# Nanobody variants against a bacterial Rieske domain-containing protein

Target, a bacterial Rieske domain-containing protein: MDHVKMAHVSEFQEERYKTITLLGRHIGIFRRDDGSFFAVEISCKHQGANLLAGYHGGTIVACPRHYWQYDLESGHCLNHESVPLRHYGVRREGDDILVTITPVD

Starting nanobody, numbered sequentially along the chain: ELQLVESGGGLVQAGGSLTVSCAASGFSSGIYFMGWSRQAPGKERELVAGIRKDGKLIYADTVKGRFTISRDNAKNTLYLQMNSLKPEDTAMYYCARLNFDVVTGKYKLYWGQGTQVTVSG

Modelled complex:
Amino acid sequence: MDHVKMAHVSEFQEERYKTITLLGRHIGIFRRDDGSFFAVEISCKHQGANLLAGYHGGTIVACPRHYWQYDLESGHCLNHESVPLRHYGVRREGDDILVTITPVD
Amino acid sequence: ELQLVESGGGLVQAGGSLTVSCAASGFSSGIYFMGWSRQAPGKERELVAGIRKDGKLIYADTVKGRFTISRDNAKNTLYLQMNSLKPEDTAMYYCARLNFDVVTGKYKLYWGQGTQVTVSG
Repeated sequence: MDHVKMAHVSEFQEERYKTITLLGRHIGIFRRDDGSFFAVEISCKHQGANLLAGYHGGTIVACPRHYWQYDLESGHCLNHESVPLRHYGVRREGDDILVTITPVD
Repeated sequence: ELQLVESGGGLVQAGGSLTVSCAASGFSSGIYFMGWSRQAPGKERELVAGIRKDGKLIYADTVKGRFTISRDNAKNTLYLQMNSLKPEDTAMYYCARLNFDVVTGKYKLYWGQGTQVTVSG
């Protein structure tokens, strides 16, 4: 599976997340409390709105349009029937954070 | 078919406590999430608390530290203990389960009928 360097661990000292665009897809990279990372798409499955608009941290986000709520780590929508947000693979090589170019689920 | 029935709602004074319950019956497999959402008049239904498939507990920021979600697997019952209640907690409280339906290959969200919690004061 192809990986691309998209972040450095130093970027997550104050903010626990970074947004990227990869092949036209909007992805969030998130640092967990234990220092591990996960990456997940951040476009709402309803109408494509930015799930991180107004995001202040935490594991739950609400879409600003119709309040579809997602658990970012699992990708599941918790208040509407939806396919889950797709995950990208994350790997560390030293202090570099690499992300797969396609979803892994 | 899975059925969810909430109970325990009522009128309570601000600062008070209340527990709501959700009894599940019928066949249920492939559970990915179980939890509580609430809806006040004129507002969107919002997640309050939940339990993920891996057992991790999830809380909305507005209730963290005041509400506690728990379950009793033997009774197939989900609970929400609500402490330090505020008038803004007034809402219809709905139990939910997220399942994966292997026949259709789709996720399905089951809701109960709701139980009203009214906080005065």

The structures and binding effects described here, however plausible, are computed rather than measured.

## 1. Position 58

Mutating I to V at position 58, in CDR2, leaves predicted binding essentially unchanged. Isoleucine rests against target I60 and D71, while the shorter valine reaches only I60, suggesting that the D71 contact is dispensable. The starting nanobody remains the template, the best design so far.

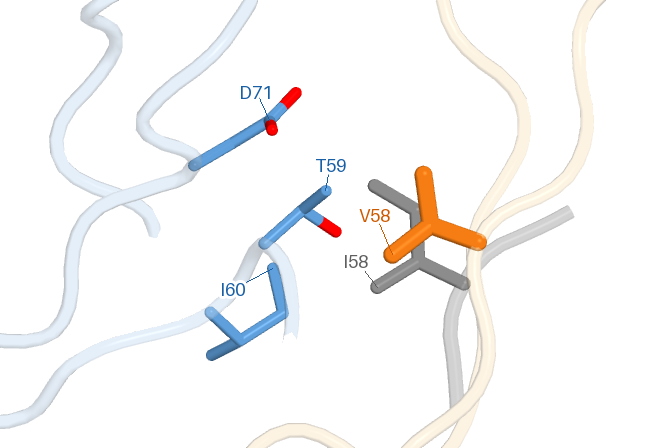
I to V at position 58 with target T59, I60 and D71, showing the old side chain in gray, the new in orange and target residues in blue. Each close-up shows one of several predicted models, with close polar atoms joined by dashes; the text counts only contacts that most of the models share.

## 2. Position 109

With L to R at position 109, in CDR3, predicted affinity falls sharply. Leucine lies along target loop residues N79, H80 and E81, with a backbone hydrogen bond to E81. The arginine variant cannot be placed reliably, so the nearby acid apparently does not make a positive charge welcome.

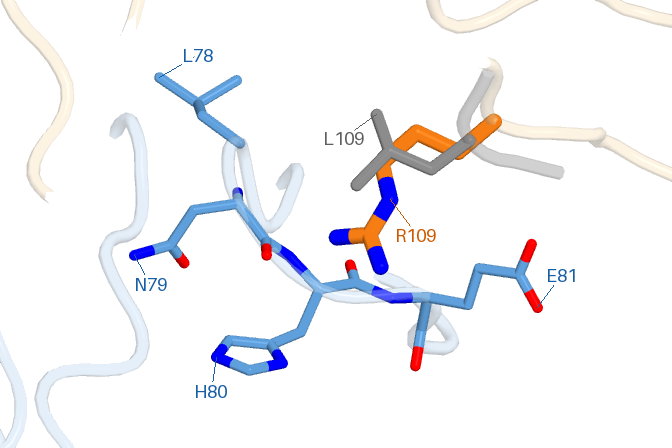
L to R at position 109, overlaid on the template's pose, with target L78 through E81.

## 3. Position 56

Predicted affinity rises with K to R at position 56, in CDR2. Both residues form a salt bridge with target E73, though arginine also approaches the like charge of target R32, and binder R52 loses its own bridge to E73. Arginine's broad guanidinium group may pair with the carboxylate well enough to outweigh these costs. This variant becomes the template.

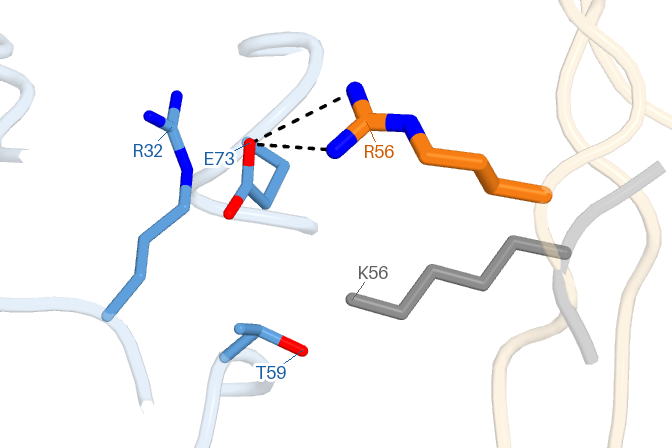
K to R at position 56, with target R32, T59 and E73.

## 4. Position 107

The variant with Y to Q at position 107, in CDR3, scores below the template. Tyrosine sits against target H76 and P84. Glutamine instead touches target S82 and hydrogen-bonds to H76 and the backbone of C77 and S82, while binder R52 loses its packing against target D71. The new bonds may not repay the cost of stripping water from the amide.

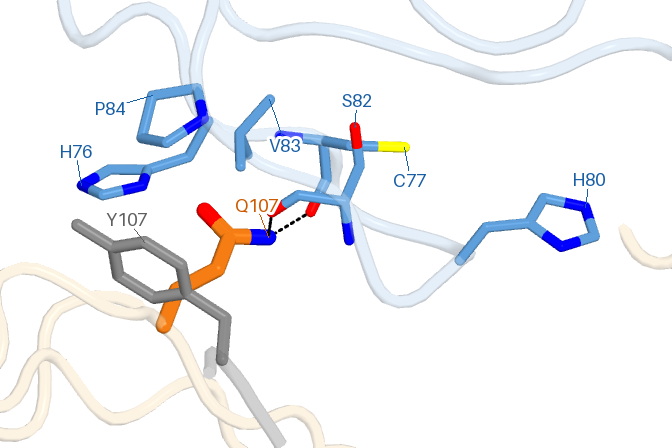
Y to Q at position 107, with target H76, C77, S82 and P84.

## 5. Position 58

Predicted binding is greatly reduced by I to R at position 58. Isoleucine contacts target I60 and D71, whereas the variant has no dependable modelled arrangement. A long, charged side chain probably suits the nonpolar I60 poorly, even with an aspartate alongside.

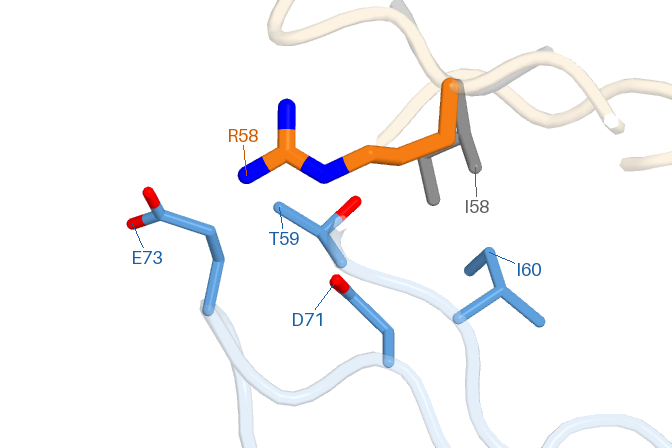
I to R at position 58, overlaid on the template's pose, with target I60, D71 and E73.

## 6. Position 109

Changing L to N at position 109 gives much lower predicted affinity. Leucine's fit along target N79 through E81 gives way to an uncertain complex. Asparagine is similar in size but polar, which suggests that this loop needs a nonpolar surface to rest against.

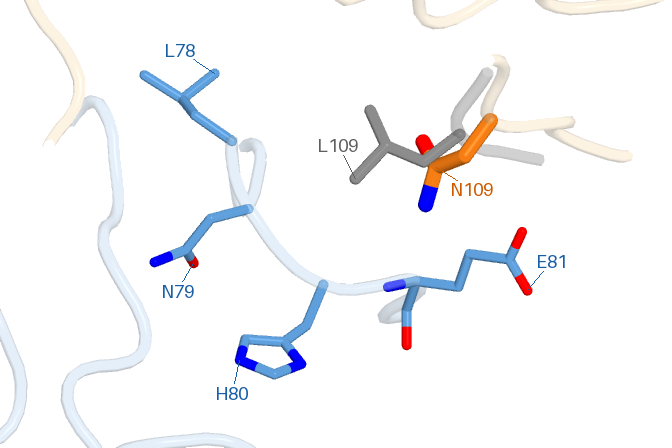
L to N at position 109, overlaid on the template's pose, with target L78 through E81.

## 7. Positions 52 and 107

Together, R to N at position 52, in CDR2, and Y to H at position 107 score far below the template. There, R52 forms a salt bridge with target D71 and touches E73, while Y107 meets target H76 and P84. Losing the charge pair could be costly, but the variant's contacts are unresolved and neither mutation is tested alone.

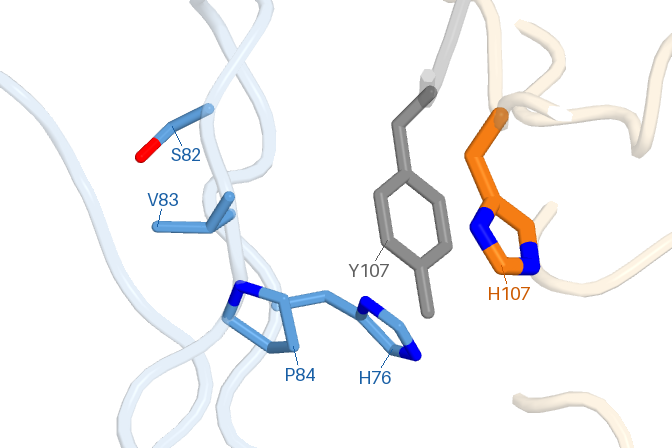
Y to H at position 107, overlaid on the template's pose, with target H76, V83 and P84.

## 8. Positions 98 and 109

Combining L to I at position 98 with L to Y at position 109, both in CDR3, improves predicted binding. I98 keeps leucine's contact with target H76. Y109 still lies against target H80 and E81, but trades the N79 contact and the bond to E81 for a hydrogen bond to the C77 backbone.

Framework residues E44 and W111 gain contacts with target H66 and H80, respectively, while R52 and Y107 lose packing against target D71 and P84. The gain cannot be assigned to either mutation, and both enter the template.

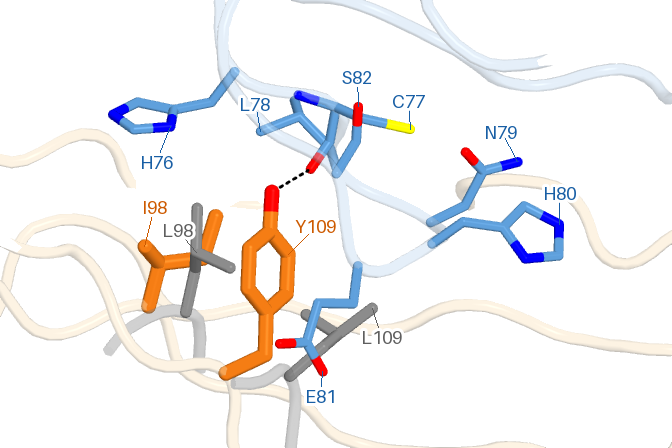
L to I at position 98 and L to Y at position 109, with target H76 through S82.

## 9. Position 107

Predicted affinity holds about level with Y to T at position 107. Threonine preserves the contact with target H76, while I98 gains one with target L78 and Y109 hydrogen-bonds to the backbone of target H80. The aromatic ring seems dispensable in this background, although the template keeps it.

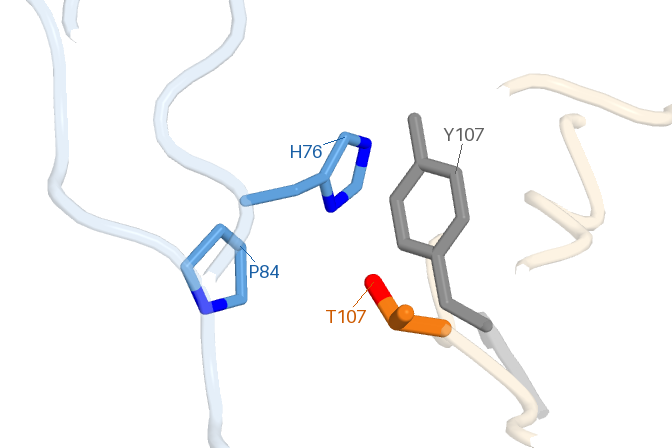
Y to T at position 107, with target H76 and P84.

## 10. Position 32

A variant carrying Y to T at position 32, in CDR1, scores about the same as the template. Tyrosine only grazes target H76, whereas threonine sits against it and forms a hydrogen bond. Packing also increases at target D71, E73 and P84 and is lost at H66. The added contacts bring no clear predicted benefit, and the mutation is not retained.

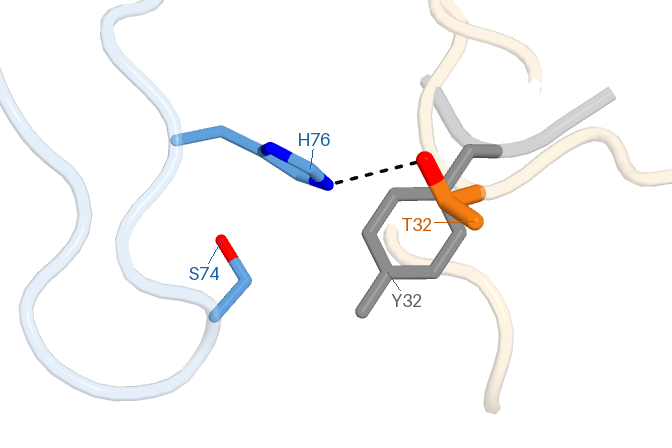
Y to T at position 32, with target S74 and H76.

## 11. Positions 32 and 109

When Y to R at position 32 accompanies Y to K at position 109, predicted affinity falls steeply. In the template, Y32 brushes target H76 and Y109 engages target C77, H80 and E81. No trustworthy complex emerges for the variant. The result echoes that of arginine at 109, but either new charge could be responsible.

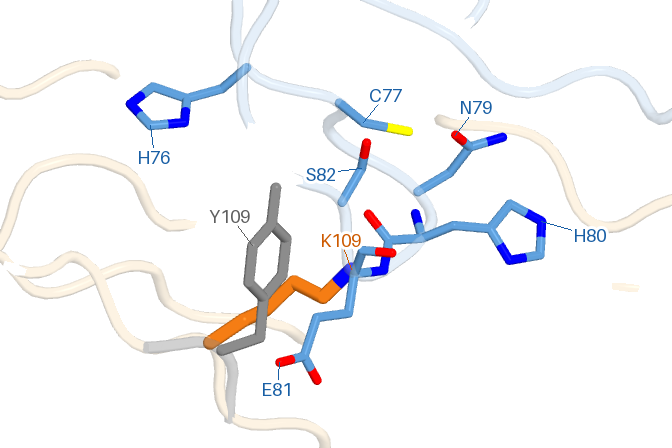
Y to K at position 109, overlaid on the template's pose, with target C77, H80 and E81.

## 12. Positions 58 and 109

With I to V at position 58 and Y to M at position 109, predicted binding is strongly reduced. Valine keeps the contact with target I60, but methionine touches only target L78, giving up tyrosine's contacts with C77, H80 and E81. Since valine alone is neutral in the starting nanobody, methionine is the likelier cause. Nonpolar character alone appears insufficient at 109.

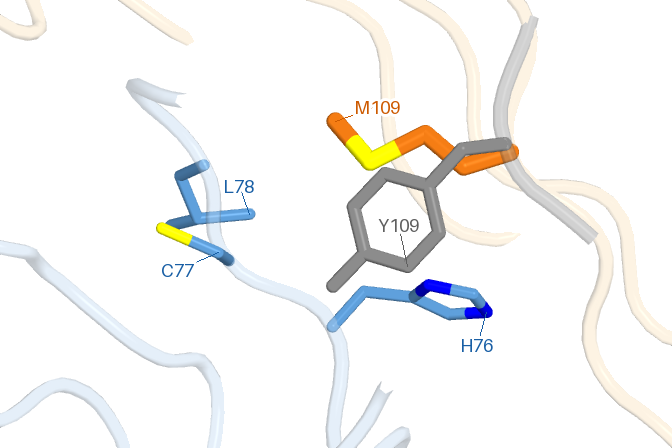
Y to M at position 109, with the template overlaid on the variant's pose beside target H76, C77 and L78.

## 13. Position 56

Predicted affinity is far lower after R to L at position 56. The salt bridge with target E73 disappears, and leucine finds no lasting partner. Binder R52 also loses a hydrogen bond to target T59, while Y32 gains bonds to target D71 and S74. These apparently cannot replace a positive charge facing E73.

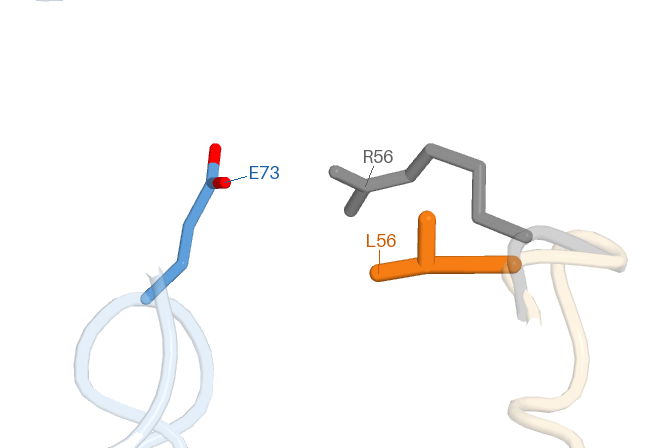
R to L at position 56, with target E73.

## 14. Position 109

The mutation Y to W at position 109 scores far below the template. Tryptophan spreads over target C77, L78, H80 and E81 but lacks tyrosine's hydrogen bond to the C77 backbone, and binder W111 loses contact with target H80. The larger ring may distort the fit against this loop despite touching more of it.

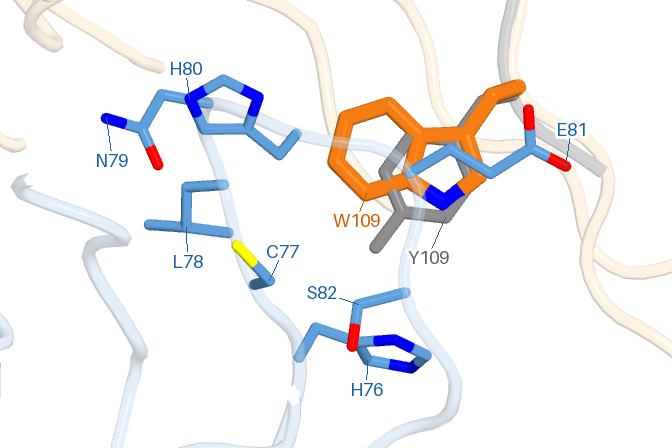
Y to W at position 109, with target H76 through S82.

## 15. Positions 32 and 109

Pairing Y to V at position 32 with Y to L at position 109 gives higher predicted affinity. Valine settles against target H76, which tyrosine only skims. Leucine gives up the bond to target C77 but recovers the N79 contact and the backbone hydrogen bond to E81.

Elsewhere, L47 and R52 gain packing against target I60 and E73, and R56 again nears target R32. Binder I98 leaves target H76, E44 leaves target H66, and R45 loses its backbone bond to target N79. Both mutations pass into the template, with their separate contributions unknown.

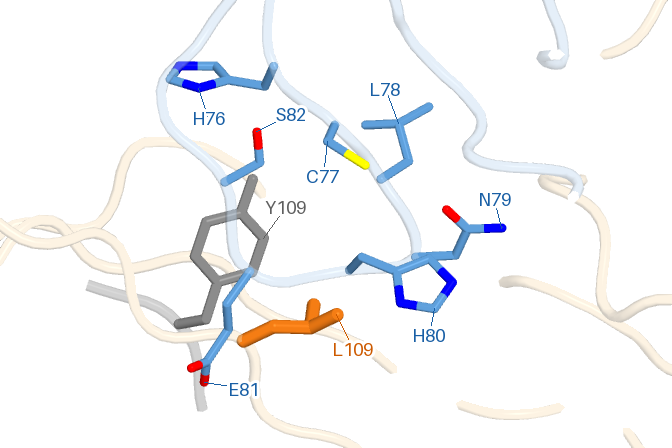
Y to L at position 109, with target H76 through S82.

## 16. Positions 33 and 52

With F to L at position 33, in CDR1, and R to K at position 52, predicted affinity falls. Leucine scarcely reaches target L78, against which phenylalanine rests. Lysine preserves the salt bridge with target D71 but not the contact with E73, and binder L47 loses target I60. Thinner packing may explain the decline, despite new contacts from R45 and I58 to target N79 and L78, but neither mutation can be singled out.

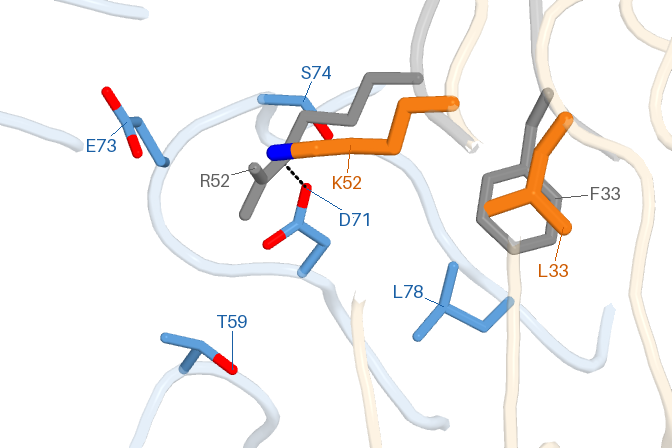
F to L at position 33 and R to K at position 52, with target D71, E73 and L78.

## 17. Positions 98 and 107

Introducing I to F at position 98 and Y to L at position 107 greatly reduces predicted binding. In the template, I98 touches target L78 and Y107 covers target H76, V83 and P84. The variant's placement is too uncertain for contacts to explain the loss.

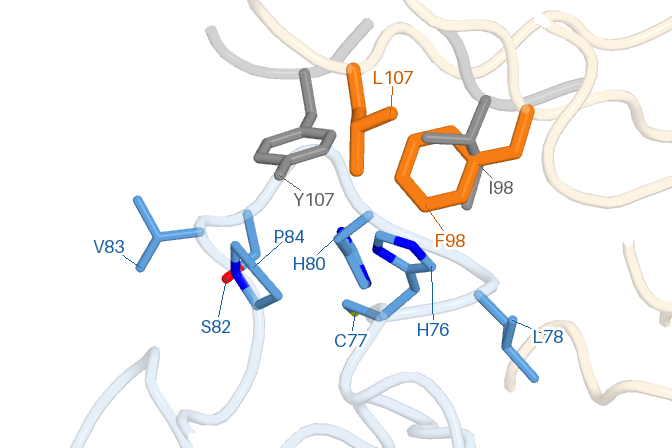
I to F at position 98 and Y to L at position 107, with target H76, L78, V83 and P84.

## 18. Positions 108 and 109

The CDR3 pair of K to H at position 108 and L to G at position 109 scores far below the template. K108 ordinarily touches target E81 and L109 lines target N79 through E81, but the variant yields no reliable complex. Removing leucine's side chain and loosening the backbone is a plausible cause, although histidine may contribute.

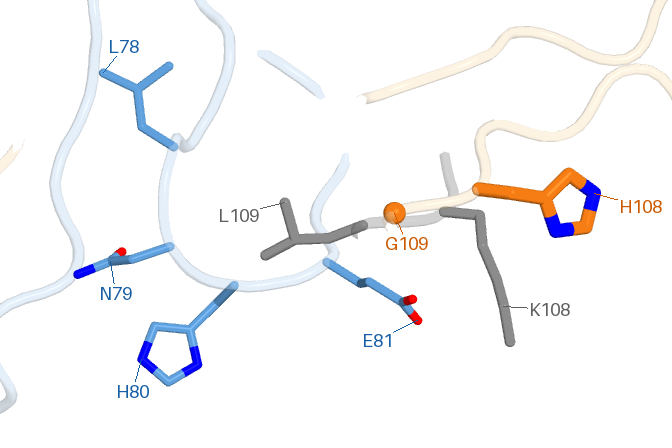
K to H at position 108 and L to G at position 109, overlaid on the template's pose, with target L78 through E81.

## What the predictions favor

The best design overall is variant 15: ELQLVESGGGLVQAGGSLTVSCAASGFSSGIVFMGWSRQAPGKERELVAGIRKDGRLIYADTVKGRFTISRDNAKNTLYLQMNSLKPEDTAMYYCARINFDVVTGKYKLYWGQGTQVTVSG

It carries Y to V at position 32, K to R at position 56 and L to I at position 98, with position 109 back at leucine. Its predicted affinity is far higher than that of the starting nanobody, and its interface is modelled with confidence.

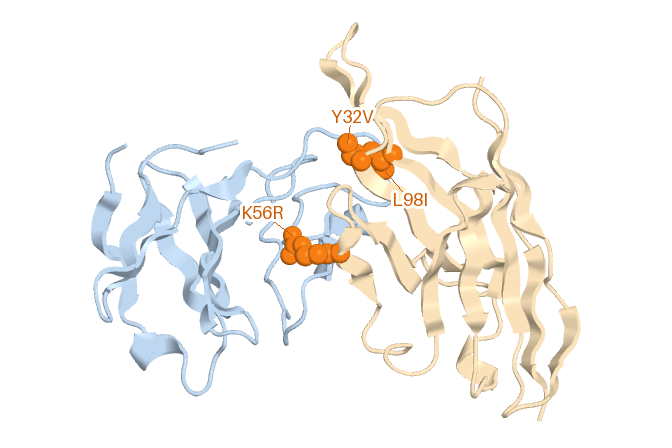
The final complex, with the target in pale blue, the binder in pale orange and side chains that differ from the start as orange spheres.

The predictions favor positive charge in CDR2 opposite the target's acidic pair, with R52 facing D71 and R56 facing E73. At 56, arginine scores above lysine, and leucine far below arginine. Position 58 instead suits a branched nonpolar residue, isoleucine or valine, against target I60.

Along the target loop from H76 to P84, the favored surface is largely nonpolar: binder V32 meets H76, F33 and I98 meet L78, and Y107 spans H76, V83 and P84. Framework residues extend the interface, with L47 on target I60, Q69 and L78, W111 on target N79, and E44 and E46 on target Y67. Positions 32 and 107 each tolerate threonine. Position 109 is more selective, and only leucine or tyrosine, each combining packing on target H80 and E81 with a hydrogen bond involving the backbone, appears in a leading design.

The predictions argue against removing the charge at 56, placing arginine at 58 or glutamine at 107, and giving 109 a positive, small polar or oversized side chain. They favor a close nonpolar fit beside well-placed salt bridges, and extra contacts or hydrogen bonds alone do not ensure higher predicted affinity.